# Mutating a minibinder against a Pseudomonas UPF0311 protein

The target is the UPF0311 protein C8K61_102486 from Pseudomonas.

Target sequence: MPEPTLQLAMYLSVQIGSGISRGRTELGERIDYPILGGRFAGPGLEGVVPGGGADYYLELDDGTGVLDANYQLHCDDGAVIGVRNRGLLRLTEKGQRLAQSQWPIPEHEYRCRCTPQFTTDSPRYQWLTQHLFLGVVTYPAEHGVWIECYRVD

Starting binder sequence: RTLRELLREFYDLALEDNPEAKRAIEELGVDPEEQKEEVREVIEDDDLTPEELKREARHVVYYAMVLIGDVNPEIRSVLDKAREVLER

Computed backbone of the complex, before any changes:
Amino acid sequence: MPEPTLQLAMYLSVQIGSGISRGRTELGERIDYPILGGRFAGPGLEGVVPGGGADYYLELDDGTGVLDANYQLHCDDGAVIGVRNRGLLRLTEKGQRLAQSQWPIPEHEYRCRCTPQFTTDSPRYQWLTQHLFLGVVTYPAEHGVWIECYRVD
Amino acid sequence: RTLRELLREFYDLALEDNPEAKRAIEELGVDPEEQKEEVREVIEDDDLTPEELKREARHVVYYAMVLIGDVNPEIRSVLDKAREVLER
């Protein structure tokens, strides 16, 4: 059975606001991080991330973070792409202690992977709705999120 | 002209000694020296096949477009030329 391969689809730089706690639920602690802006670029596409939407983040009791971000991409040709990006954030034991007093923490103290999904009615970008994607998430700054998005083939 | 030549032009223009680009990189939380080293390594790796070079350059160019593509028109112009080669 052949292994899947990855092809770069886009890089995204996303700026977020301070977390807004919705309190503890049966599932864990709910924290909303507003999307404030950003940029993206990849083969055949480029544009900005407008303000609007949020990552409706859930922190499970075992420390696992569950990302659930909803926002838009506005392409340079005027097309709009909807994004729903679900993922998992895991920290090392040391990373968990560091995160109590600082963010970001060193990249080797966490792993964050996601599965972004796209919607659009633009024929030019319809291929985004016809593939599965895998993302690597890093946190270069307190309110910065970097996403490297790959098409799964 | 060649993809490697365009990457070298980008490096010399934007990364070697450009305070405006350095500031923009730092504001996004990225280390400008790490960016500089990563791009130099691609330019100088003589063992890359043409296909491997194209793959590495794709990462360099689109990453740079997000990071500093709007800093000034000269940087944007060289990145657009590199993108045209990559998308042929």
């Amino acid at each position: 059975m052949p292994e899947p391969t990855l092809q770069l689809a886009m890089y995204l730089s996303v700026q977020i606001g301070s977390g807004i706690s919705r309190g503890r639920t049966e599932l864990g602690e709910r924290i909303d991080y507003p999307i404030l802006g950003g940029r993206f670029a990849g083969p055949g596409l480029e544009g900005v991330v407008p303000g609007g939407g949020a990552d409706y983040y859930l922190e499970l009791d075992d420390g696992t973070g569950v990302l659930d971000a909803n926002y838009q991409l506005h392409c340079d040709d005027g097309a709009v792409i909807g994004v729903r990006n679900r993922g998992l954030l895991r920290l090392t034991e040391k990373g968990q202690r560091l995160a109590q007093s600082q963010w970001p923490i060193p990249e080797h103290e966490y792993r964050c992977r996601c599965t972004p999904q796209f919607t659009t009615d633009s024929p030019r970008y319809q291929w985004l709705t016809q593939h599965l994607f895998l993302g690597v998430v890093t946190y270069p700054a307190e309110h910065g999120v970097w996403i490297e998005c790959y098409r799964v083939d | 002209r060649t993809l490697r030549e365009l990457l070298r032009e980008f490096y010399d223009l934007a990364l070697e000694d450009n305070p405006e680009a350095k500031r923009a990189i730092e504001e996004l939380g990225v280390d400008p020296e790490e960016q500089k080293e990563e791009v130099r390594e691609v330019i100088e790796d003589d063992d890359l096949t043409p296909e491997e070079l194209k793959r590495e350059a794709r990462h360099v160019v689109y990453y740079a477009m997000v990071l500093i593509g709007d800093v000034n028109p000269e940087i944007r112009s060289v990145l657009d030329k590199a993108r045209e080669v990559l998308e042929r």

All structures here are computed, and each change in binding is a prediction rather than a measurement.

## 1. M65V

M65, in binder helix 4, lies against target A41 and E46 and makes a backbone hydrogen bond to target R39. With M65V, predicted affinity is about unchanged, so the starting design remains the baseline, the design on which the next variant is built.

Valine keeps the hydrogen bond and the A41 contact but no longer reaches E46. The extra length of methionine apparently adds little.

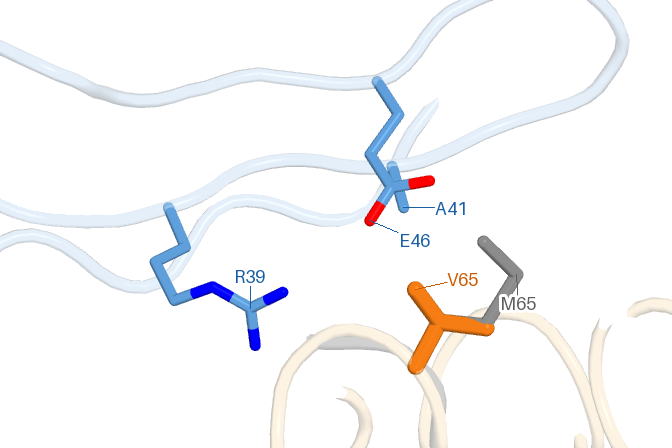
Binder mutation M65V, with the old side chain in gray, the new one in orange, and target R39, A41 and E46 in blue. Here and below, any dashes link polar atoms that lie close in one sampled model; only those that persist from model to model count as bonds in the text.

## 2. T2S

Binder T2 sits in a loop at the start of the chain and has no lasting contact with the target. T2S is computed to be neutral and is not kept. Serine also stays clear of the target, which probably explains why the lost methyl group goes unnoticed.

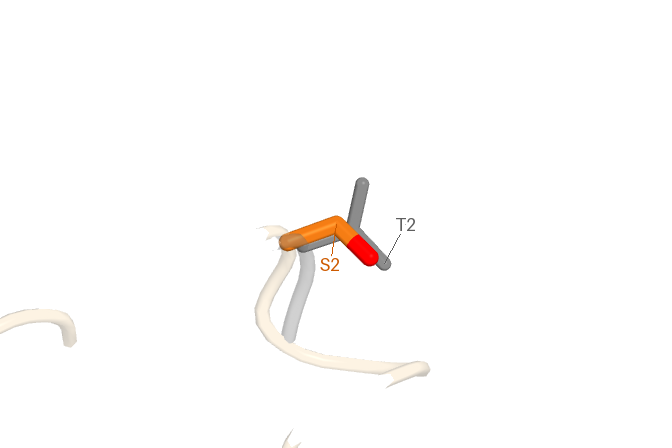
Binder mutation T2S, with no target residue near enough to draw.

## 3. H59Y+Y63I+V66W

This variant changes three residues of binder helix 4. H59 rests on target L8 and Y150 and hydrogen bonds to Y11, while Y63 meets target Y11 and W146. V66 nestles among target Y11, S13, R39, F40, A41 and W146, with a backbone hydrogen bond to R39.

Predicted affinity falls sharply, and the baseline stands. The variant cannot be placed reliably on the target, so its contacts are unknown. Tryptophan may be too large for the space around valine, but the three effects cannot be separated.

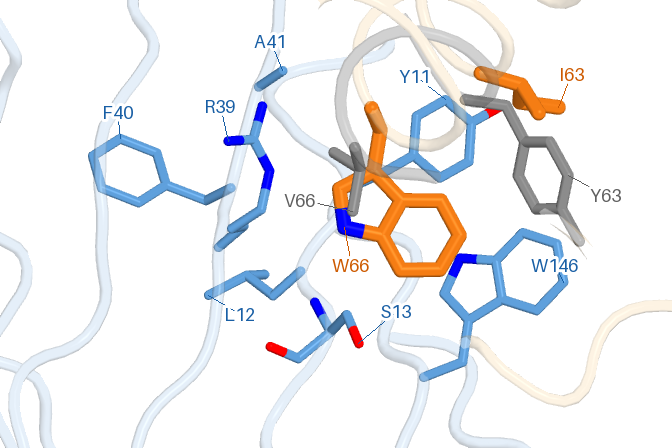
Binder mutations V66W and Y63I, with target Y11, L12, S13, R39, F40, A41 and W146.

## 4. E38R

E38R reverses a charge in binder helix 3, where the glutamate makes no persistent contact with the target. The mutation is computed to be favorable and joins the baseline.

Arginine makes no persistent contact either, so the contacts do not explain the gain. Longer-range electrostatics or an effect on the binder's own fold are possibilities.

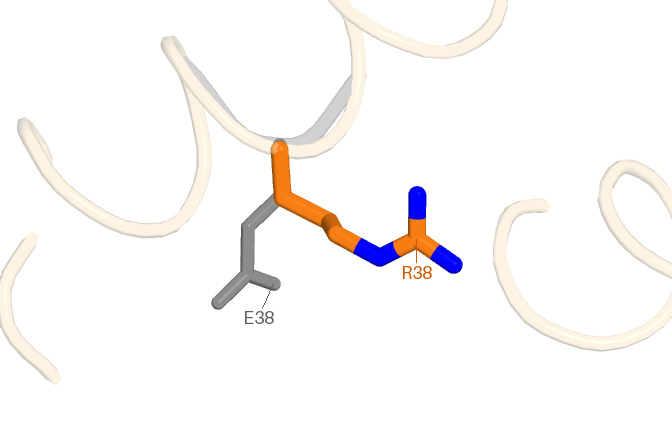
Binder mutation E38R, with no target residue within drawing distance.

## 5. V30A

Binder V30 lies in a loop and only grazes target P140. Trimming it to alanine is expected to hurt a great deal, and valine stays.

Alanine loses even that light contact. The penalty is larger than so small a loss would suggest; perhaps bulk here also supports the loop or shelters the edge of the interface.

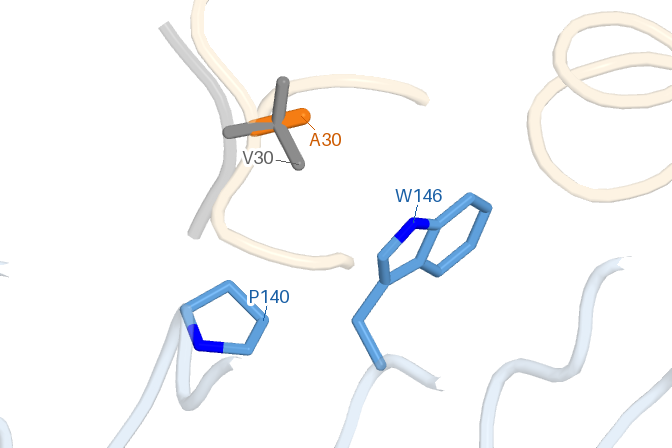
Binder mutation V30A beside target P140 and W146.

## 6. L67F+R83S+E87A

In binder helix 4, L67 brushes target R39 and W146. In helix 5, R83 forms a salt bridge with target E46, and E87 lies against target P43 while hydrogen bonding to the backbone of G44. Together the mutations are computed to be strongly unfavorable, and none is kept.

Phenylalanine settles against target S13 and W146, and W146 gains contact with binder V30 while losing it with binder V66. The shortened residues at 83 and 87 disengage. The cost could come from the lost polar links, the rearranged packing, or both.

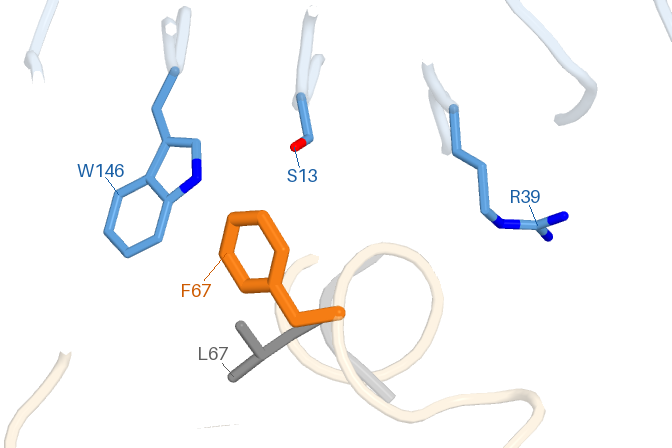
Binder mutation L67F with target S13, R39 and W146.

## 7. L28I

L28, in binder helix 2, has only glancing contact with target S13, P140 and A141. L28I leaves predicted affinity about level and is not adopted. Isoleucine skims the same residues and also W146, so moving the side chain's branch point seems to create no firm packing.

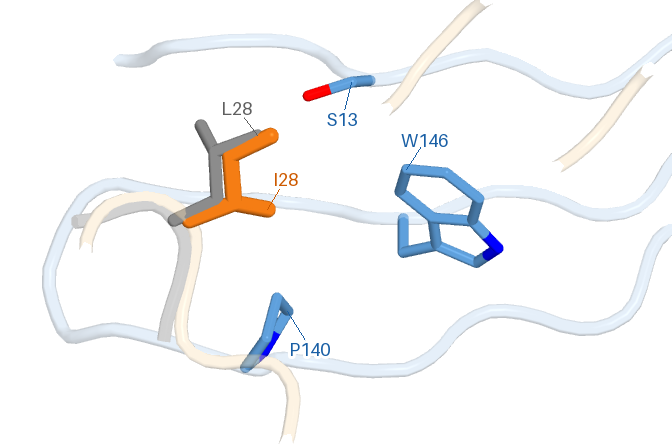
Binder mutation L28I near target S13, P140 and W146.

## 8. L67T+R76N+E87I

Binder L67 lightly touches target R39 and W146. R76, in binder helix 5, pairs with target E46, and binder E87 engages target P43 and the G44 backbone. Predicted affinity falls steeply with this combination, leaving the baseline unchanged.

Threonine makes contact with target W146, but neither asparagine nor isoleucine holds on to the target. As in variant 6, a salt bridge to E46 disappears along with the hydrogen bond to G44. This suggests that the polar links of helix 5 matter, although both variants also alter position 67.

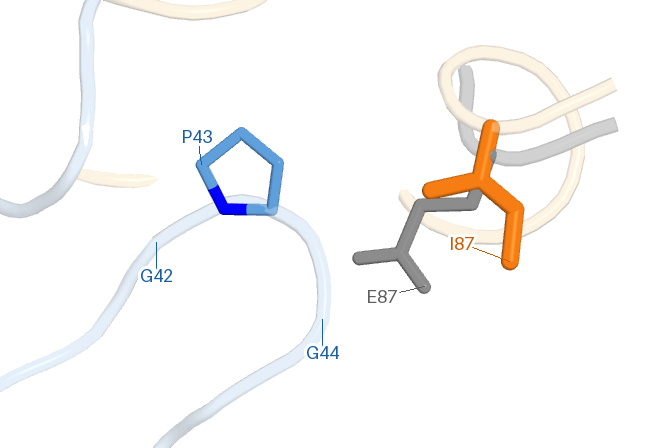
Binder mutation E87I with target G42, P43 and G44.

## 9. Y62L

Y62, in binder helix 4, lies across target Y11, A41, G42 and P43, where a strand runs into a loop. Y62L is expected to hurt and is set aside.

Leucine touches the same residues, but binder V66 loses its backbone hydrogen bond to target R39. A flat ring probably covers the surface around glycine and proline better than a branched side chain does, and it may help to seat the helix.

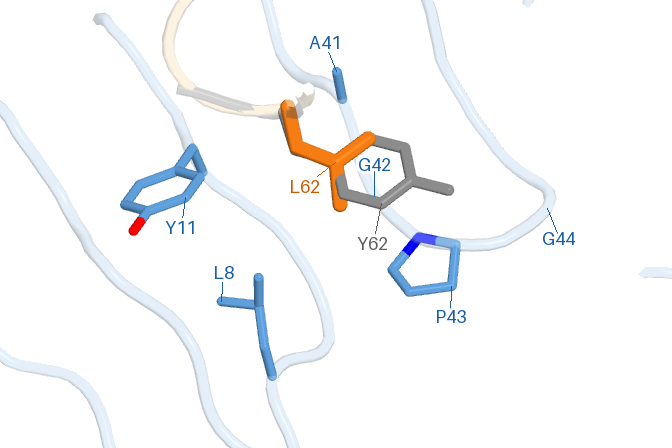
Binder mutation Y62L with target L8, Y11, A41, G42, P43 and G44.

## 10. V66Y

Binder V66 sits among the target's strand residues Y11, S13, R39, F40, A41 and W146, and its backbone hydrogen bonds to R39. V66Y is computed to be highly unfavorable, so valine is retained.

Tyrosine keeps contact only with S13 and R39, and the hydrogen bond is gone. The larger residue thus touches less of the target, probably because it cannot fit where valine does. That reading also fits the tryptophan in variant 3.

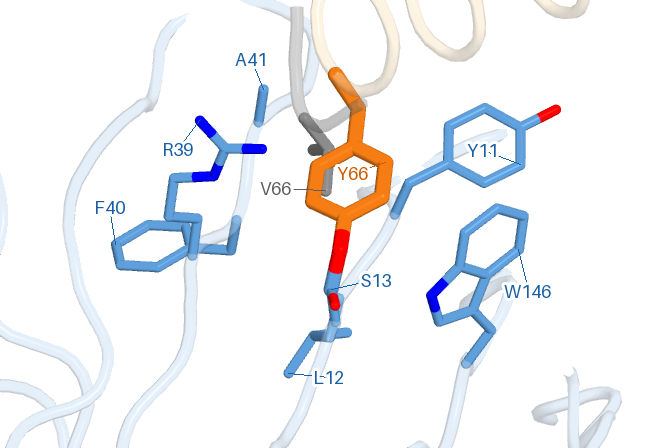
Binder mutation V66Y with target Y11, L12, S13, R39, F40, A41 and W146.

## 11. E87D

E87D shortens the binder glutamate that rests on target P43 and hydrogen bonds to the G44 backbone. Predicted affinity hardly moves, and the baseline keeps glutamate.

Aspartate only just reaches P43 and G44 and lacks the hydrogen bond. That bond therefore seems dispensable, at least while the negative charge and both arginine salt bridges remain. Its loss alone is unlikely to explain variants 6 and 8.

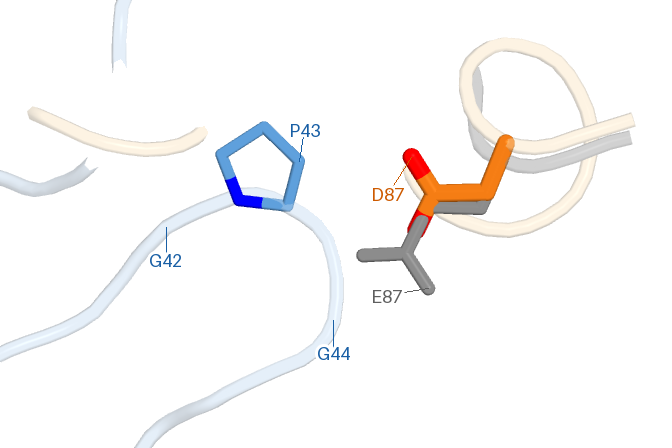
Binder mutation E87D beside target G42, P43 and G44.

## 12. H59M

Binder H59 combines packing against target L8 and Y150 with a hydrogen bond to target Y11. With H59M, predicted affinity falls, and the mutation is dropped.

Methionine preserves the packing but not the bond to Y11. Further along the helix, binder V66 loses both its packing and its backbone hydrogen bond with target R39. The polar ring of histidine probably helps position the helix in a way that a flexible, nonpolar chain cannot.

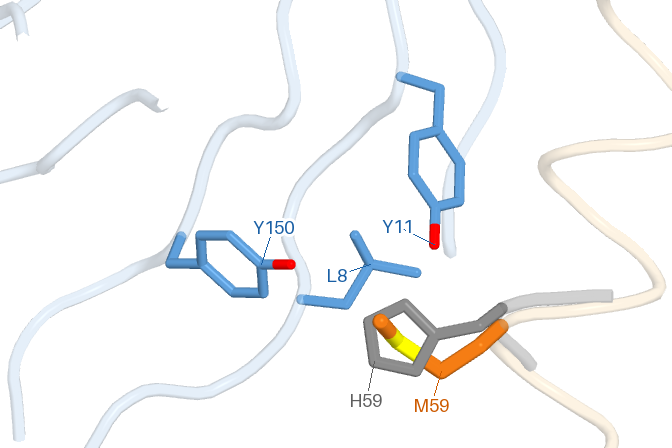
Binder mutation H59M with target L8, Y11 and Y150.

## 13. V30F

V30F places an aromatic ring in the binder loop where valine makes marginal contact with target P140. The mutation is expected to help and enters the baseline alongside E38R.

Phenylalanine packs against both P140 and W146 of the target, whose rings are good partners for an aromatic side chain. Alanine, valine and phenylalanine rank in order of size here, which suggests that the position rewards enough nonpolar bulk to reach this patch.

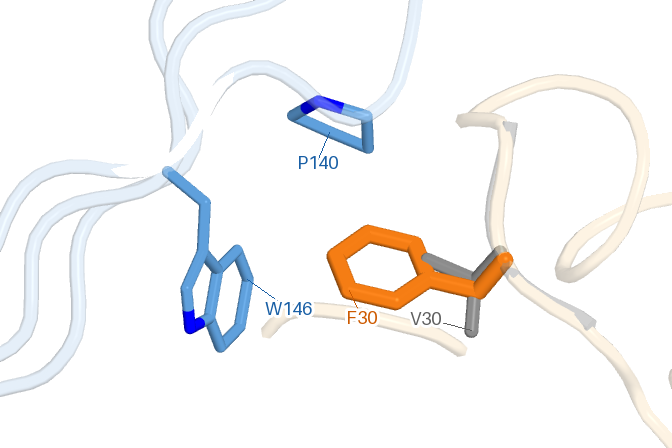
Binder mutation V30F beside target P140 and W146.

## 14. V66A

In the new baseline, binder V66 still contacts target Y11, S13, R39, F40, A41 and W146, though without the backbone hydrogen bond. V66A is expected to hurt severely and is not kept.

Alanine retains Y11, F40 and W146 but gives up S13, R39 and A41. Binder M65 gains a backbone hydrogen bond to target R39, which evidently does not compensate. Alanine seems to underfill a site that tyrosine overfills.

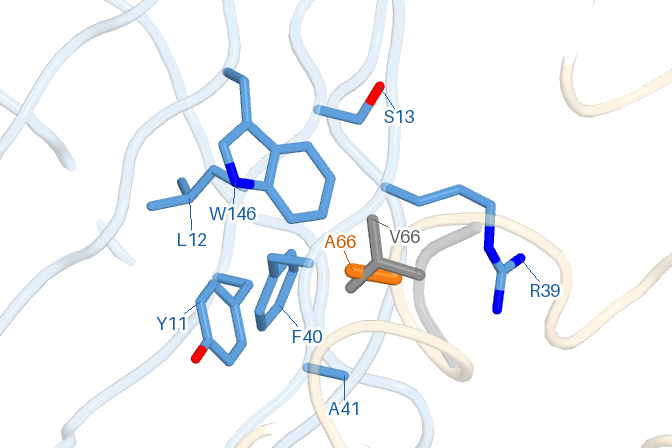
Binder mutation V66A with target Y11, L12, S13, R39, F40, A41 and W146.

## 15. R58A+Y63K+M65V

All three positions lie in binder helix 4. In this baseline R58 rests on target P43, Y63 lies against target Y11 and W146, and M65 only skims target R39, A41 and E46. Predicted affinity rises, and all three mutations pass into the baseline.

Alanine grazes target L8, and lysine keeps the contacts with Y11 and W146. Valine packs against A41 and E46 and makes a backbone hydrogen bond to R39. Elsewhere, binder R83 gains hydrogen bonds to the backbone of target G42 and L45, while binder Y62 loses contact with target L8.

Lysine can suit aromatic neighbors through both its hydrocarbon chain and its positive charge, and the smaller side chains may let helix 5 settle closer. No single mutation can be credited, however, and M65V alone is neutral in the starting design.

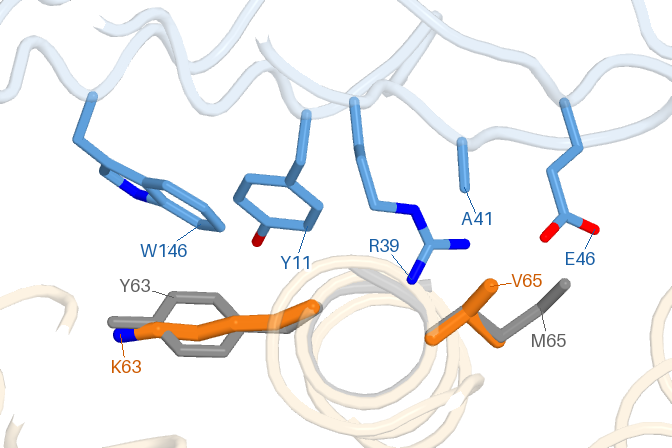
Binder mutations M65V and Y63K with target Y11, R39, A41, E46 and W146.

## 16. A58R

A58R restores the binder's original arginine where alanine lightly touches target L8. It is computed to make little difference, so the baseline keeps alanine.

Arginine packs against target L8 and P43, and binder Y62 regains its L8 contact, so added contacts need not mean better predicted binding. The gain in variant 15 probably owes little to R58A and more to Y63K, M65V or the pair.

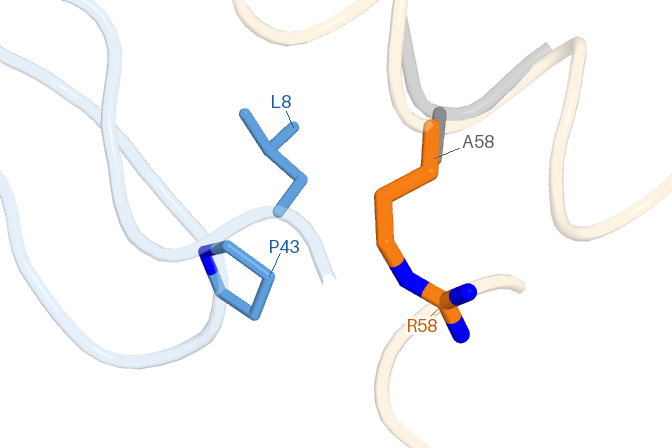
Binder mutation A58R with target L8 and P43.

## What the predictions favor

The best design is variant 15, which carries V30F+E38R+R58A+Y63K+M65V. Its predicted binding is far better than that of the starting design, and its interface is modelled with confidence.

Final binder sequence: RTLRELLREFYDLALEDNPEAKRAIEELGFDPEEQKERVREVIEDDDLTPEELKREAAHVVYKAVVLIGDVNPEIRSVLDKAREVLER

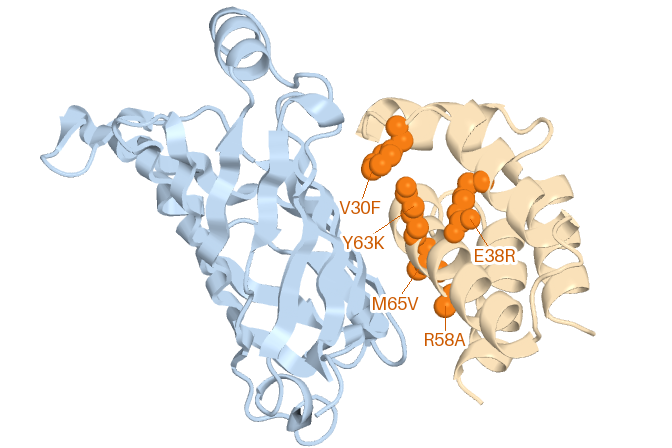
The final complex, with the target in pale blue, the binder in pale orange, and side chains that differ from the start as orange spheres.

The predictions favor a binder whose helix 4 fits closely against the target's strands. At binder position 66 they prefer valine to both alanine and tyrosine. They favor histidine at 59, hydrogen bonded to target Y11, and a tyrosine ring at 62 over target A41, G42 and P43. In the binder loop, a large nonpolar residue at 30 suits target P140 and W146. Binder K63 and V65 are supported as a combination, and R38 is favored for reasons the contacts do not reveal.

Around this core, the best design matches the target's charges: binder D70 pairs with target R39, and binder R76 and R83 pair with target E46, although no variant tests these links singly. Binder positions 2, 28 and 58 tolerate the substitutions tried, and 87 accepts aspartate. The predictions argue against resizing binder V66, shrinking residue 30, replacing H59 or Y62 with a nonpolar chain, or stripping polar links from helix 5 while also changing L67.